The target is general stress protein 26 from Yimella, or possibly one domain of it: MACRRPDPAQGPAHDVPTFVEMVKDERTCMFTSVDADGTIISRPMAVQKVDDDGTLWFMAFADSPKIDQLAMHPQVNIAFVSGTSWVSASGTGELVDDVTKKKELWNPFAQAWFQREPESPEVALIRVNVTGGEFWDSPSKPAQLFGMVKGAVTKQRPDDGENAKLDLA

The starting design was a 76-residue minibinder: MSAIEQARLYVKNTLDRLYDAAKTPEEKQRVKDSADDFAHFIYMKVVKAEGGKLSPEQIIELANAFRKVAADQRAK

Backbone model:
Amino acid sequence: MACRRPDPAQGPAHDVPTFVEMVKDERTCMFTSVDADGTIISRPMAVQKVDDDGTLWFMAFADSPKIDQLAMHPQVNIAFVSGTSWVSASGTGELVDDVTKKKELWNPFAQAWFQREPESPEVALIRVNVTGGEFWDSPSKPAQLFGMVKGAVTKQRPDDGENAKLDLA
Amino acid sequence: MSAIEQARLYVKNTLDRLYDAAKTPEEKQRVKDSADDFAHFIYMKVVKAEGGKLSPEQIIELANAFRKVAADQRAK
Repeated sequence: MACRRPDPAQGPAHDVPTFVEMVKDERTCMFTSVDADGTIISRPMAVQKVDDDGTLWFMAFADSPKIDQLAMHPQVNIAFVSGTSWVSASGTGELVDDVTKKKELWNPFAQAWFQREPESPEVALIRVNVTGGEFWDSPSKPAQLFGMVKGAVTKQRPDDGENAKLDLA
Repeated sequence: MSAIEQARLYVKNTLDRLYDAAKTPEEKQRVKDSADDFAHFIYMKVVKAEGGKLSPEQIIELANAFRKVAADQRAK
């Protein structure tokens, strides 16, 4: 357990600057949505942009099944892995008819992928508004935990000292 | 084998494995429905890692290769 209880400032909806800093350079995530049958489905997806206010932007072909699914079931979760941290961002996904925003987000990699003009209705723009979620952390090296136990038995290393400052409430 | 071809085969083999392992028509359909998303996901990882070394023509070739794999998966 990495956090004190309770920690009301921890999570994408409550600490937006930290969320953005953690994920702004991640171009990939697990995107979780609800399909037409009510089944919760996840898939890896590319993130087009993370705005400074925590909004996530995605683009997909408009005939993708997820487009109709989001119209019926807007609740989503977007999960990132950033170094040793996992980020869970809960919110709602919606289709946005905003050509100006599509042009703003457009870049050479989007051009090569879609091979359409940014004005094309064949490219759907998805906005995710983040309303909840959590940050989760783990040791950067699993052997770090093993080394703490092994260091106590065989020999102590300098890294073990940093782990000894756990806050026991 | 080139890095582009290795990445293409990774996408193809992953999607084929998931499709073949799926036990119901609904599960198979979900693999088909996610094929473009997964292909796009891998495309973005490759261009992040290698994009500065690729010509515009090579980036298009990469995109076309991945989109074809996804299209073939959807057609199953």

The site ran from a stretch of target strands, including T28 and R43 through A46, to a helical patch formed by F109, A112, W113 and F114. Around these lay the target's P65 and K66 and a charged loop, D25 to R27. The binder laid its second helix across the strands, and both its second and third helices met the helical patch.

Variants were ranked one at a time against the best design so far, called the baseline. All structures and binding effects here were computed, not measured.

Step 1 was H40Q, in the binder's second helix, and predicted affinity stayed about the same. Glutamine rested against the target's A46 and W113 just as histidine had, suggesting that a polar side chain of similar reach could stand in for the ring. The starting design remained the baseline.

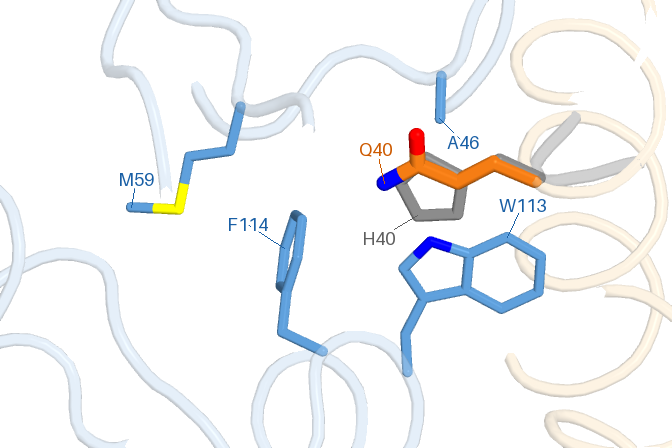
H40Q, with the old side chain in gray, the new one in orange, and target residues A46, M59, W113 and F114 in blue. Here and below, any dashes link polar atoms that lie close in one sampled model; the text follows the consensus of the predictions, so the two can differ.

Step 2, A39Y, was predicted to bind far more weakly. The alanine had only grazed the target's W113, and with tyrosine the binder could not be placed reliably on the target. There may have been no room for a large ring, though without a dependable structure that remains an inference.

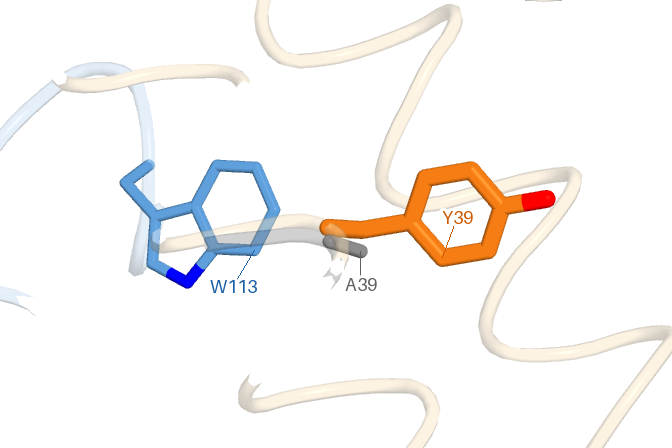
A39Y beside the target's W113.

In step 3, Y43M raised predicted affinity. The tyrosine, on the second helix, had leaned on the target's F109 and W113 and hydrogen-bonded to the F109 backbone. Methionine gave up that bond but stayed against both rings. Elsewhere, binder H40 reached target F114, binder M44 reached target F109, and binder K48 formed a salt bridge with target E26. A flexible, nonpolar side chain may have let the helix settle more snugly. Y43M joined the baseline.

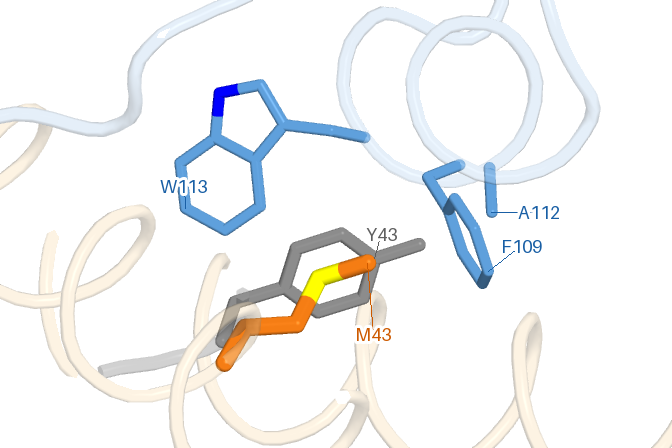
Y43M with target residues F109, A112 and W113.

Step 4 combined two swaps, D37M/H40L, and predicted affinity was far lower. Binder D37 had lain against the target's R43 and M45 and paired with its K66, while binder H40 had touched the target's A46, W113 and F114. The variant had no reliable binding arrangement. Removing two polar groups from the interface may have been too much, but this step could not divide the blame.

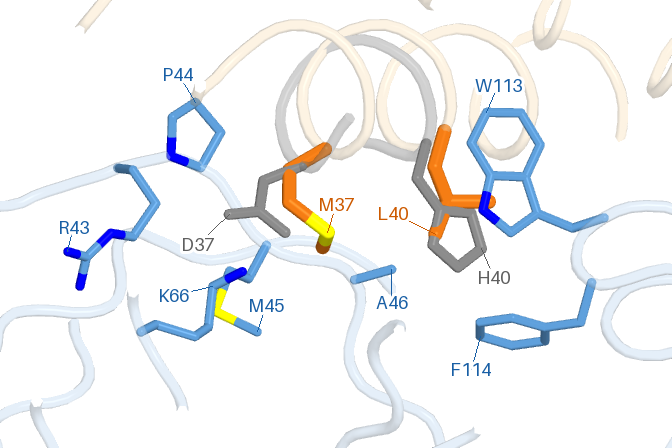
D37M/H40L among target residues R43 to A46, K66, W113 and F114.

Step 5 reversed a charge with K48D, leaving predicted affinity essentially unchanged. Lysine had formed a salt bridge with the target's E26, and aspartate formed one with neighboring R27 instead. Because this target loop offered both charges, it could apparently partner either side chain. Binder R67 also gained a hydrogen bond to target Q115, while binder M44 lost touch with target A46. The baseline kept its lysine.

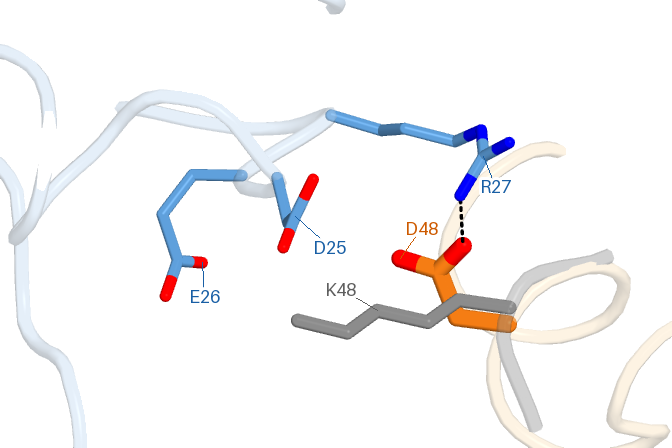
K48D next to the target's D25, E26 and R27.

With M43E/A63L, step 6 was predicted to bind much more weakly. Binder M43 had sat against the target's F109 and W113, and A63, on the binder's third helix, against target A112. No trustworthy complex emerged for the variant. Burying a carboxylate among aromatic rings is usually costly, and leucine may have crowded a space suited to alanine. Either or both could have been responsible.

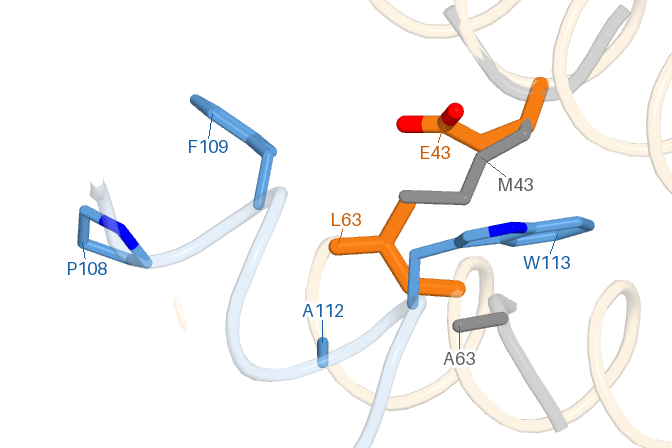
M43E/A63L with target residues P108, F109, A112 and W113.

Step 7, S34R/F38I, lowered predicted affinity sharply. On the second helix, serine had scarcely reached the target's R43, whereas arginine lay against it and hydrogen-bonded to the backbone of target S42. Isoleucine kept phenylalanine's contact with target P44. Binder I60 gained a contact with target A112, but the binder's A39, M44 and R67 lost packing contacts. Two adjacent positive charges, or a β-branched residue less suited to a helix, might explain the drop, though neither swap was tested alone.

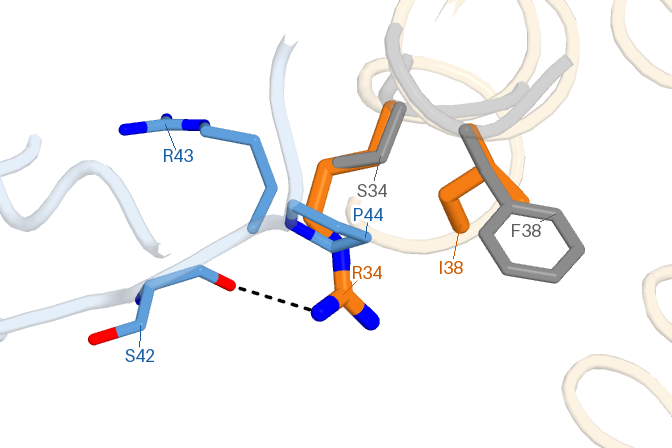
S34R/F38I along the target's S42, R43 and P44.

K45R, in step 8, made no appreciable difference to predicted affinity. Both long, positive side chains rested on the target's T28, and arginine's extra hydrogen-bonding capacity found no new partner. The swap was not kept.

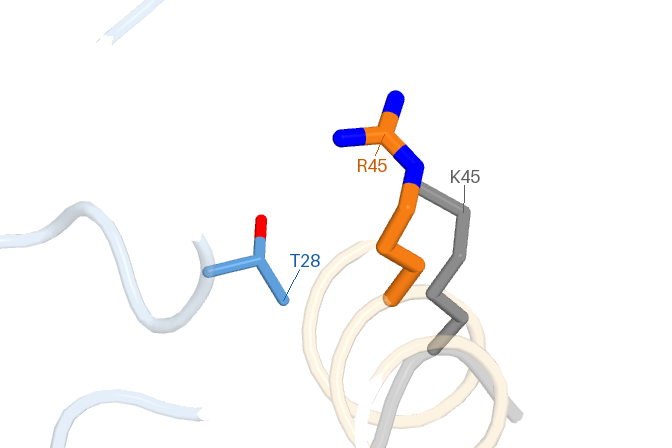
K45R beside the target's T28.

Step 9 tried H40F, and the design was predicted to bind more weakly. Phenylalanine touched the same target residues as histidine, A46, W113 and F114, so the contacts alone did not explain the loss. Since glutamine had been tolerated, the larger, rigid and wholly nonpolar ring may simply have fitted less well.

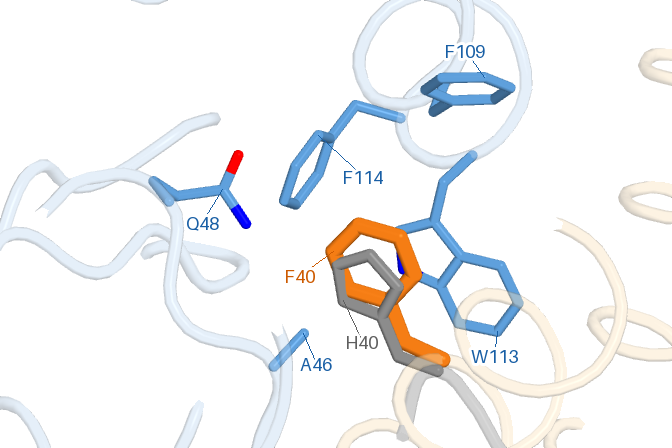
H40F with target residues A46, Q48, F109, W113 and F114.

Step 10 paired V47I/F66L, and predicted affinity was far higher. At binder position 47, on the second helix, isoleucine met the target's F109 as valine had. At position 66, on the third, leucine only brushed the target's W113, like the phenylalanine before it. Binder M44 lost its contact with target A46, and nothing in these contacts accounted for so large a gain. Isoleucine's extra carbon may have covered F109 better, or leucine may have improved the fit between the binder's helices. The credit belonged to the pair, and the baseline became Y43M/V47I/F66L.

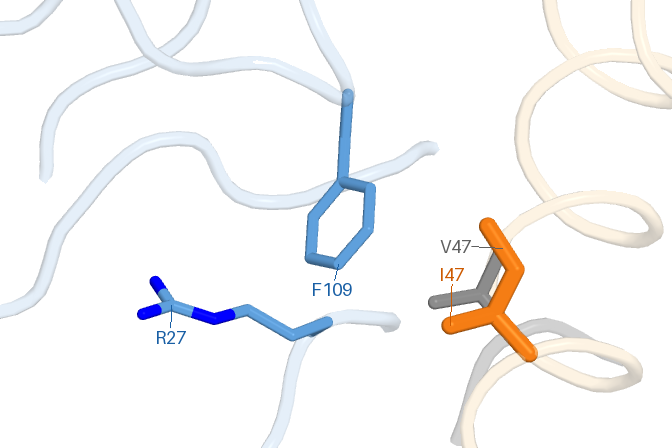
V47I near the target's R27 and F109.

After the D33I swap in step 11, predicted affinity was lower. Both side chains reached from the second helix to the target's P65, so the more hydrophobic one gained no new partner. This position may be partly exposed to water, which would favor a charged group over a branched hydrocarbon.

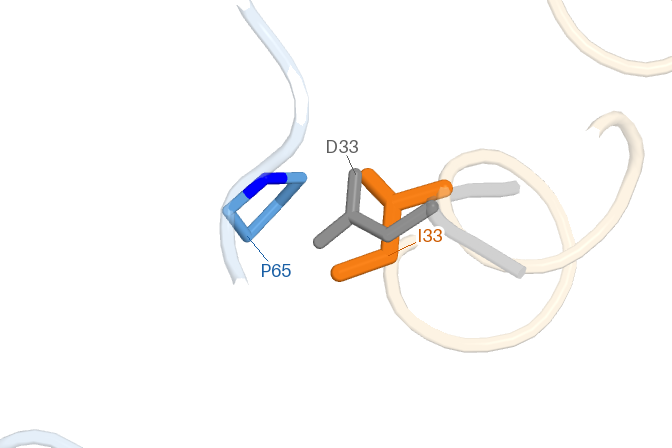
D33I beside the target's P65.

Step 12 moved to the binder's first helix with Q6E, which was predicted to bind about as tightly as the baseline. Neither residue made lasting contact with the target. The salt bridge from binder K48 to target E26 disappeared without evident cost, again suggesting that this particular pairing was dispensable. The baseline retained Q6.

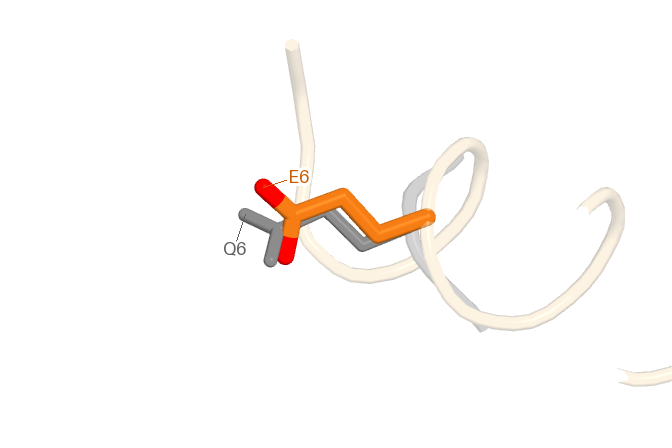
Q6E, with no target residue close enough to be drawn.

Step 13 tested D37M by itself, and predicted affinity fell. Methionine still lay against the target's R43 and M45 and also touched its K66, but could not form aspartate's salt bridge with that lysine. An acid probably suited this spot because two positive target side chains were close by. The loss was milder than in step 4, hinting that H40L had added to the damage there, although the baselines differed.

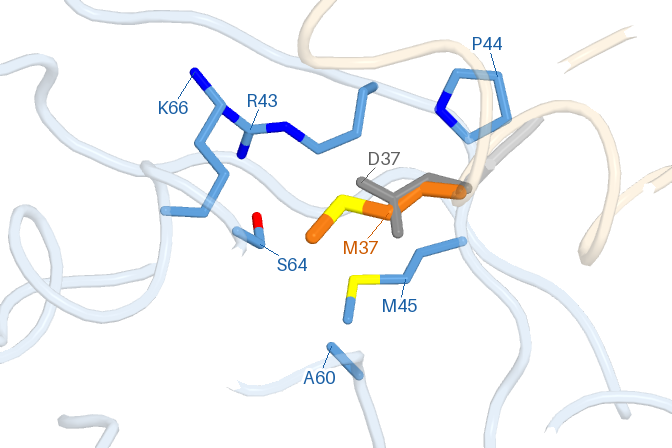
D37M among target residues R43, P44, M45, A60, S64 and K66.

In step 14, D33E left predicted affinity about level and was not adopted. Glutamate preserved both the negative charge and the contact with the target's P65. Read alongside D33I, this suggested that polarity mattered more here than exact length.

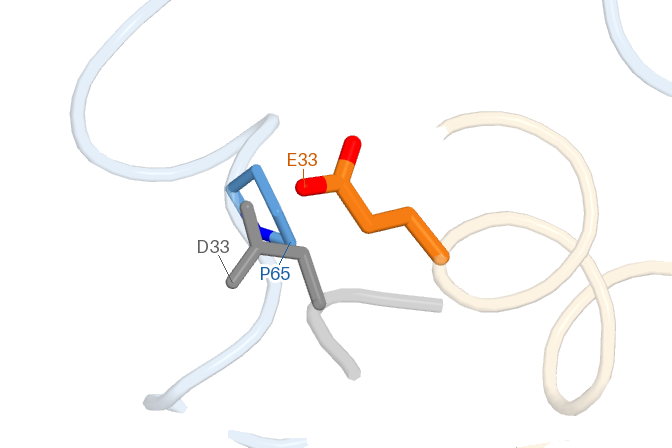
D33E beside the target's P65.

Step 15, F41A, gave a design predicted to bind more tightly. Despite losing a whole ring from the second helix, the position still touched the target's T28, P44 and M45. Nearby, binder K45 left target T28, and binder K48 traded its salt bridge with target E26 for contact with target R27. If a methyl group could reach the same neighbors, phenylalanine had perhaps been too bulky for a place where the helix ran close to the strands. F41A was carried into the baseline.

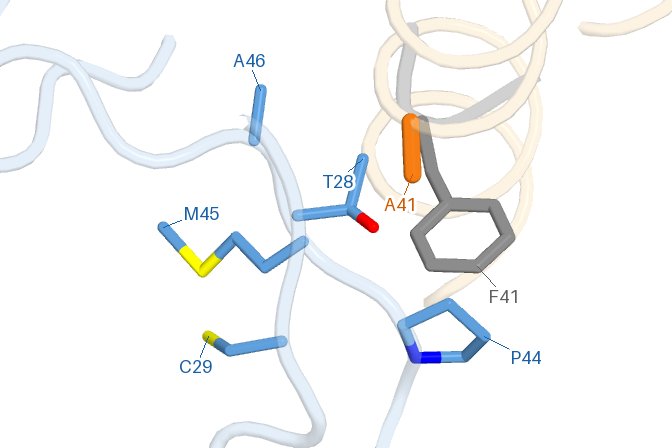
F41A with target residues T28, C29, P44, M45 and A46.

Step 16 introduced H40M/I47D, and predicted affinity held roughly steady. Methionine kept histidine's contacts with the target's W113 and F114 but not its A46. Aspartate stayed against target F109 and added a salt bridge to target R27, while binder K48 lost its hold on that arginine and on the backbone of target D25. Binder D36 gained contact with target W113, and binder M44 and K45 with target T28. Gains and losses may have cancelled, so neither swap could be called neutral on its own. The baseline stood.

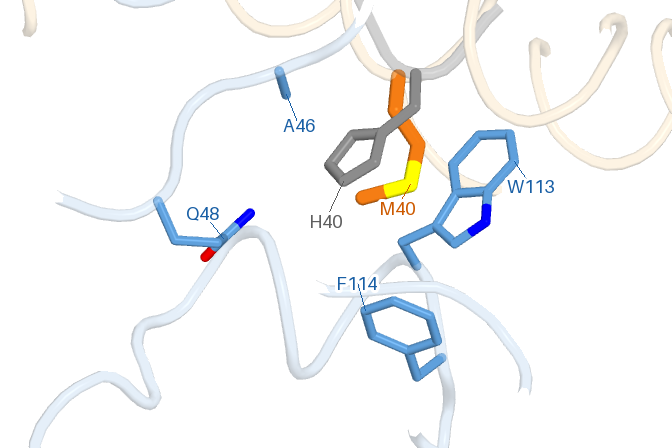
H40M with target residues A46, Q48, W113 and F114.

I59M, in step 17, was also predicted to bind about as well as the baseline. Either side chain reached from the third helix to the target's F109. The binder's I60 and R67 picked up target A112 and F61, respectively, while its A39, M43 and A63 lost contacts on the helical patch. The packing seemed to be redistributed without net benefit, and isoleucine stayed.

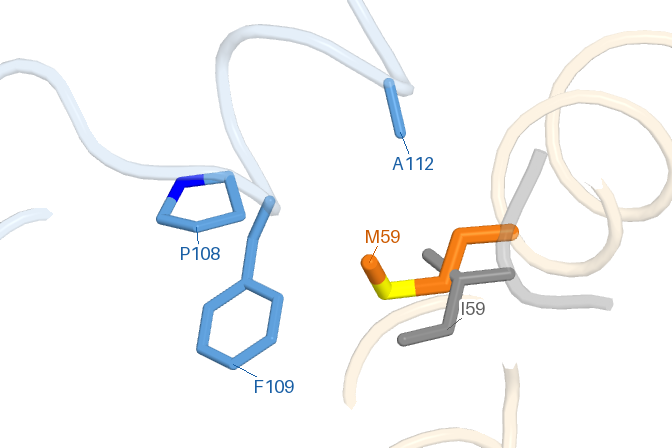
I59M near the target's P108, F109 and A112.

Step 18 was L66K, and predicted affinity dropped steeply. In this baseline the binder's L66 rested against the target's W113, and lysine did too, so no lost contact explained the result. Both phenylalanine and leucine had been workable here, which suggests that the trouble was a charge in nonpolar surroundings, either at the interface or within the binder's fold.

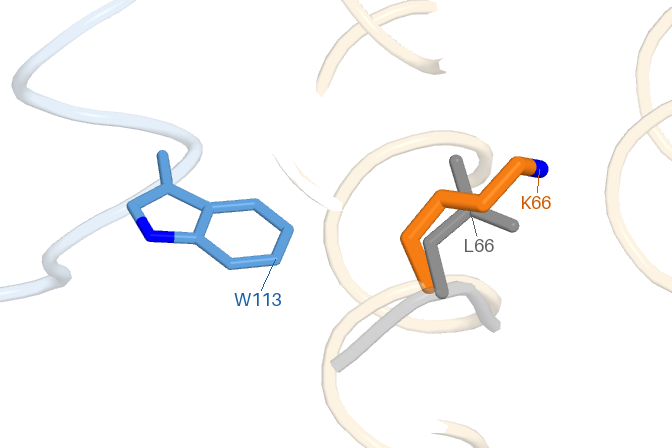
The binder's L66K beside the target's W113.

The best design of the series was the baseline set in step 15, F41A/Y43M/V47I/F66L. It had a confidently modelled interface and was predicted to bind far more tightly than the start.

Its sequence was: MSAIEQARLYVKNTLDRLYDAAKTPEEKQRVKDSADDFAHAIMMKVIKAEGGKLSPEQIIELANALRKVAADQRAK

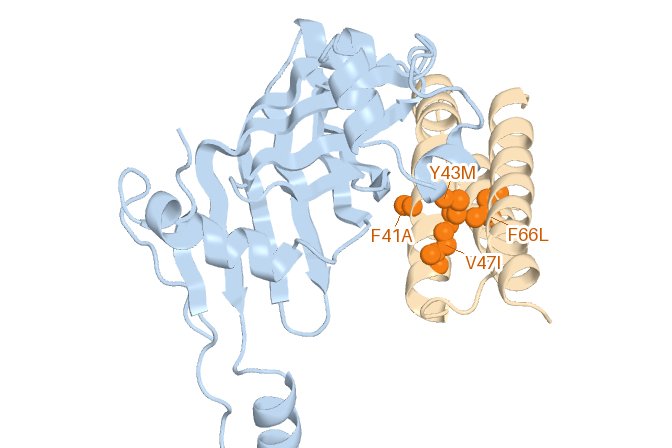
The final complex, with the target in pale blue, the binder in pale orange, and side chains that differ from the start as orange spheres.

For a binder to this target, the predictions favor medium-sized nonpolar side chains around the target's F109 and W113. That means methionine at binder position 43, isoleucine at 47 together with leucine at 66, and isoleucine or methionine at 59. Over the target's T28, P44 and M45, they favor alanine rather than phenylalanine at binder position 41. They also favor aspartate at binder position 37, paired with the target's K66, and either acid at binder position 33. Histidine or glutamine suited binder position 40, while 45 took either lysine or arginine and 48 took either charge.

On the binder, the predictions argue against tyrosine at 39, phenylalanine at 40, hydrophobic replacements for the acids at 33 and 37, and lysine at 66. M43E/A63L and S34R/F38I are also disfavored, though only as pairs. Overall, they favor a binder that stays small where its helix runs close to the target, covers the aromatic patch without crowding it, and keeps an acid facing the target's lysine.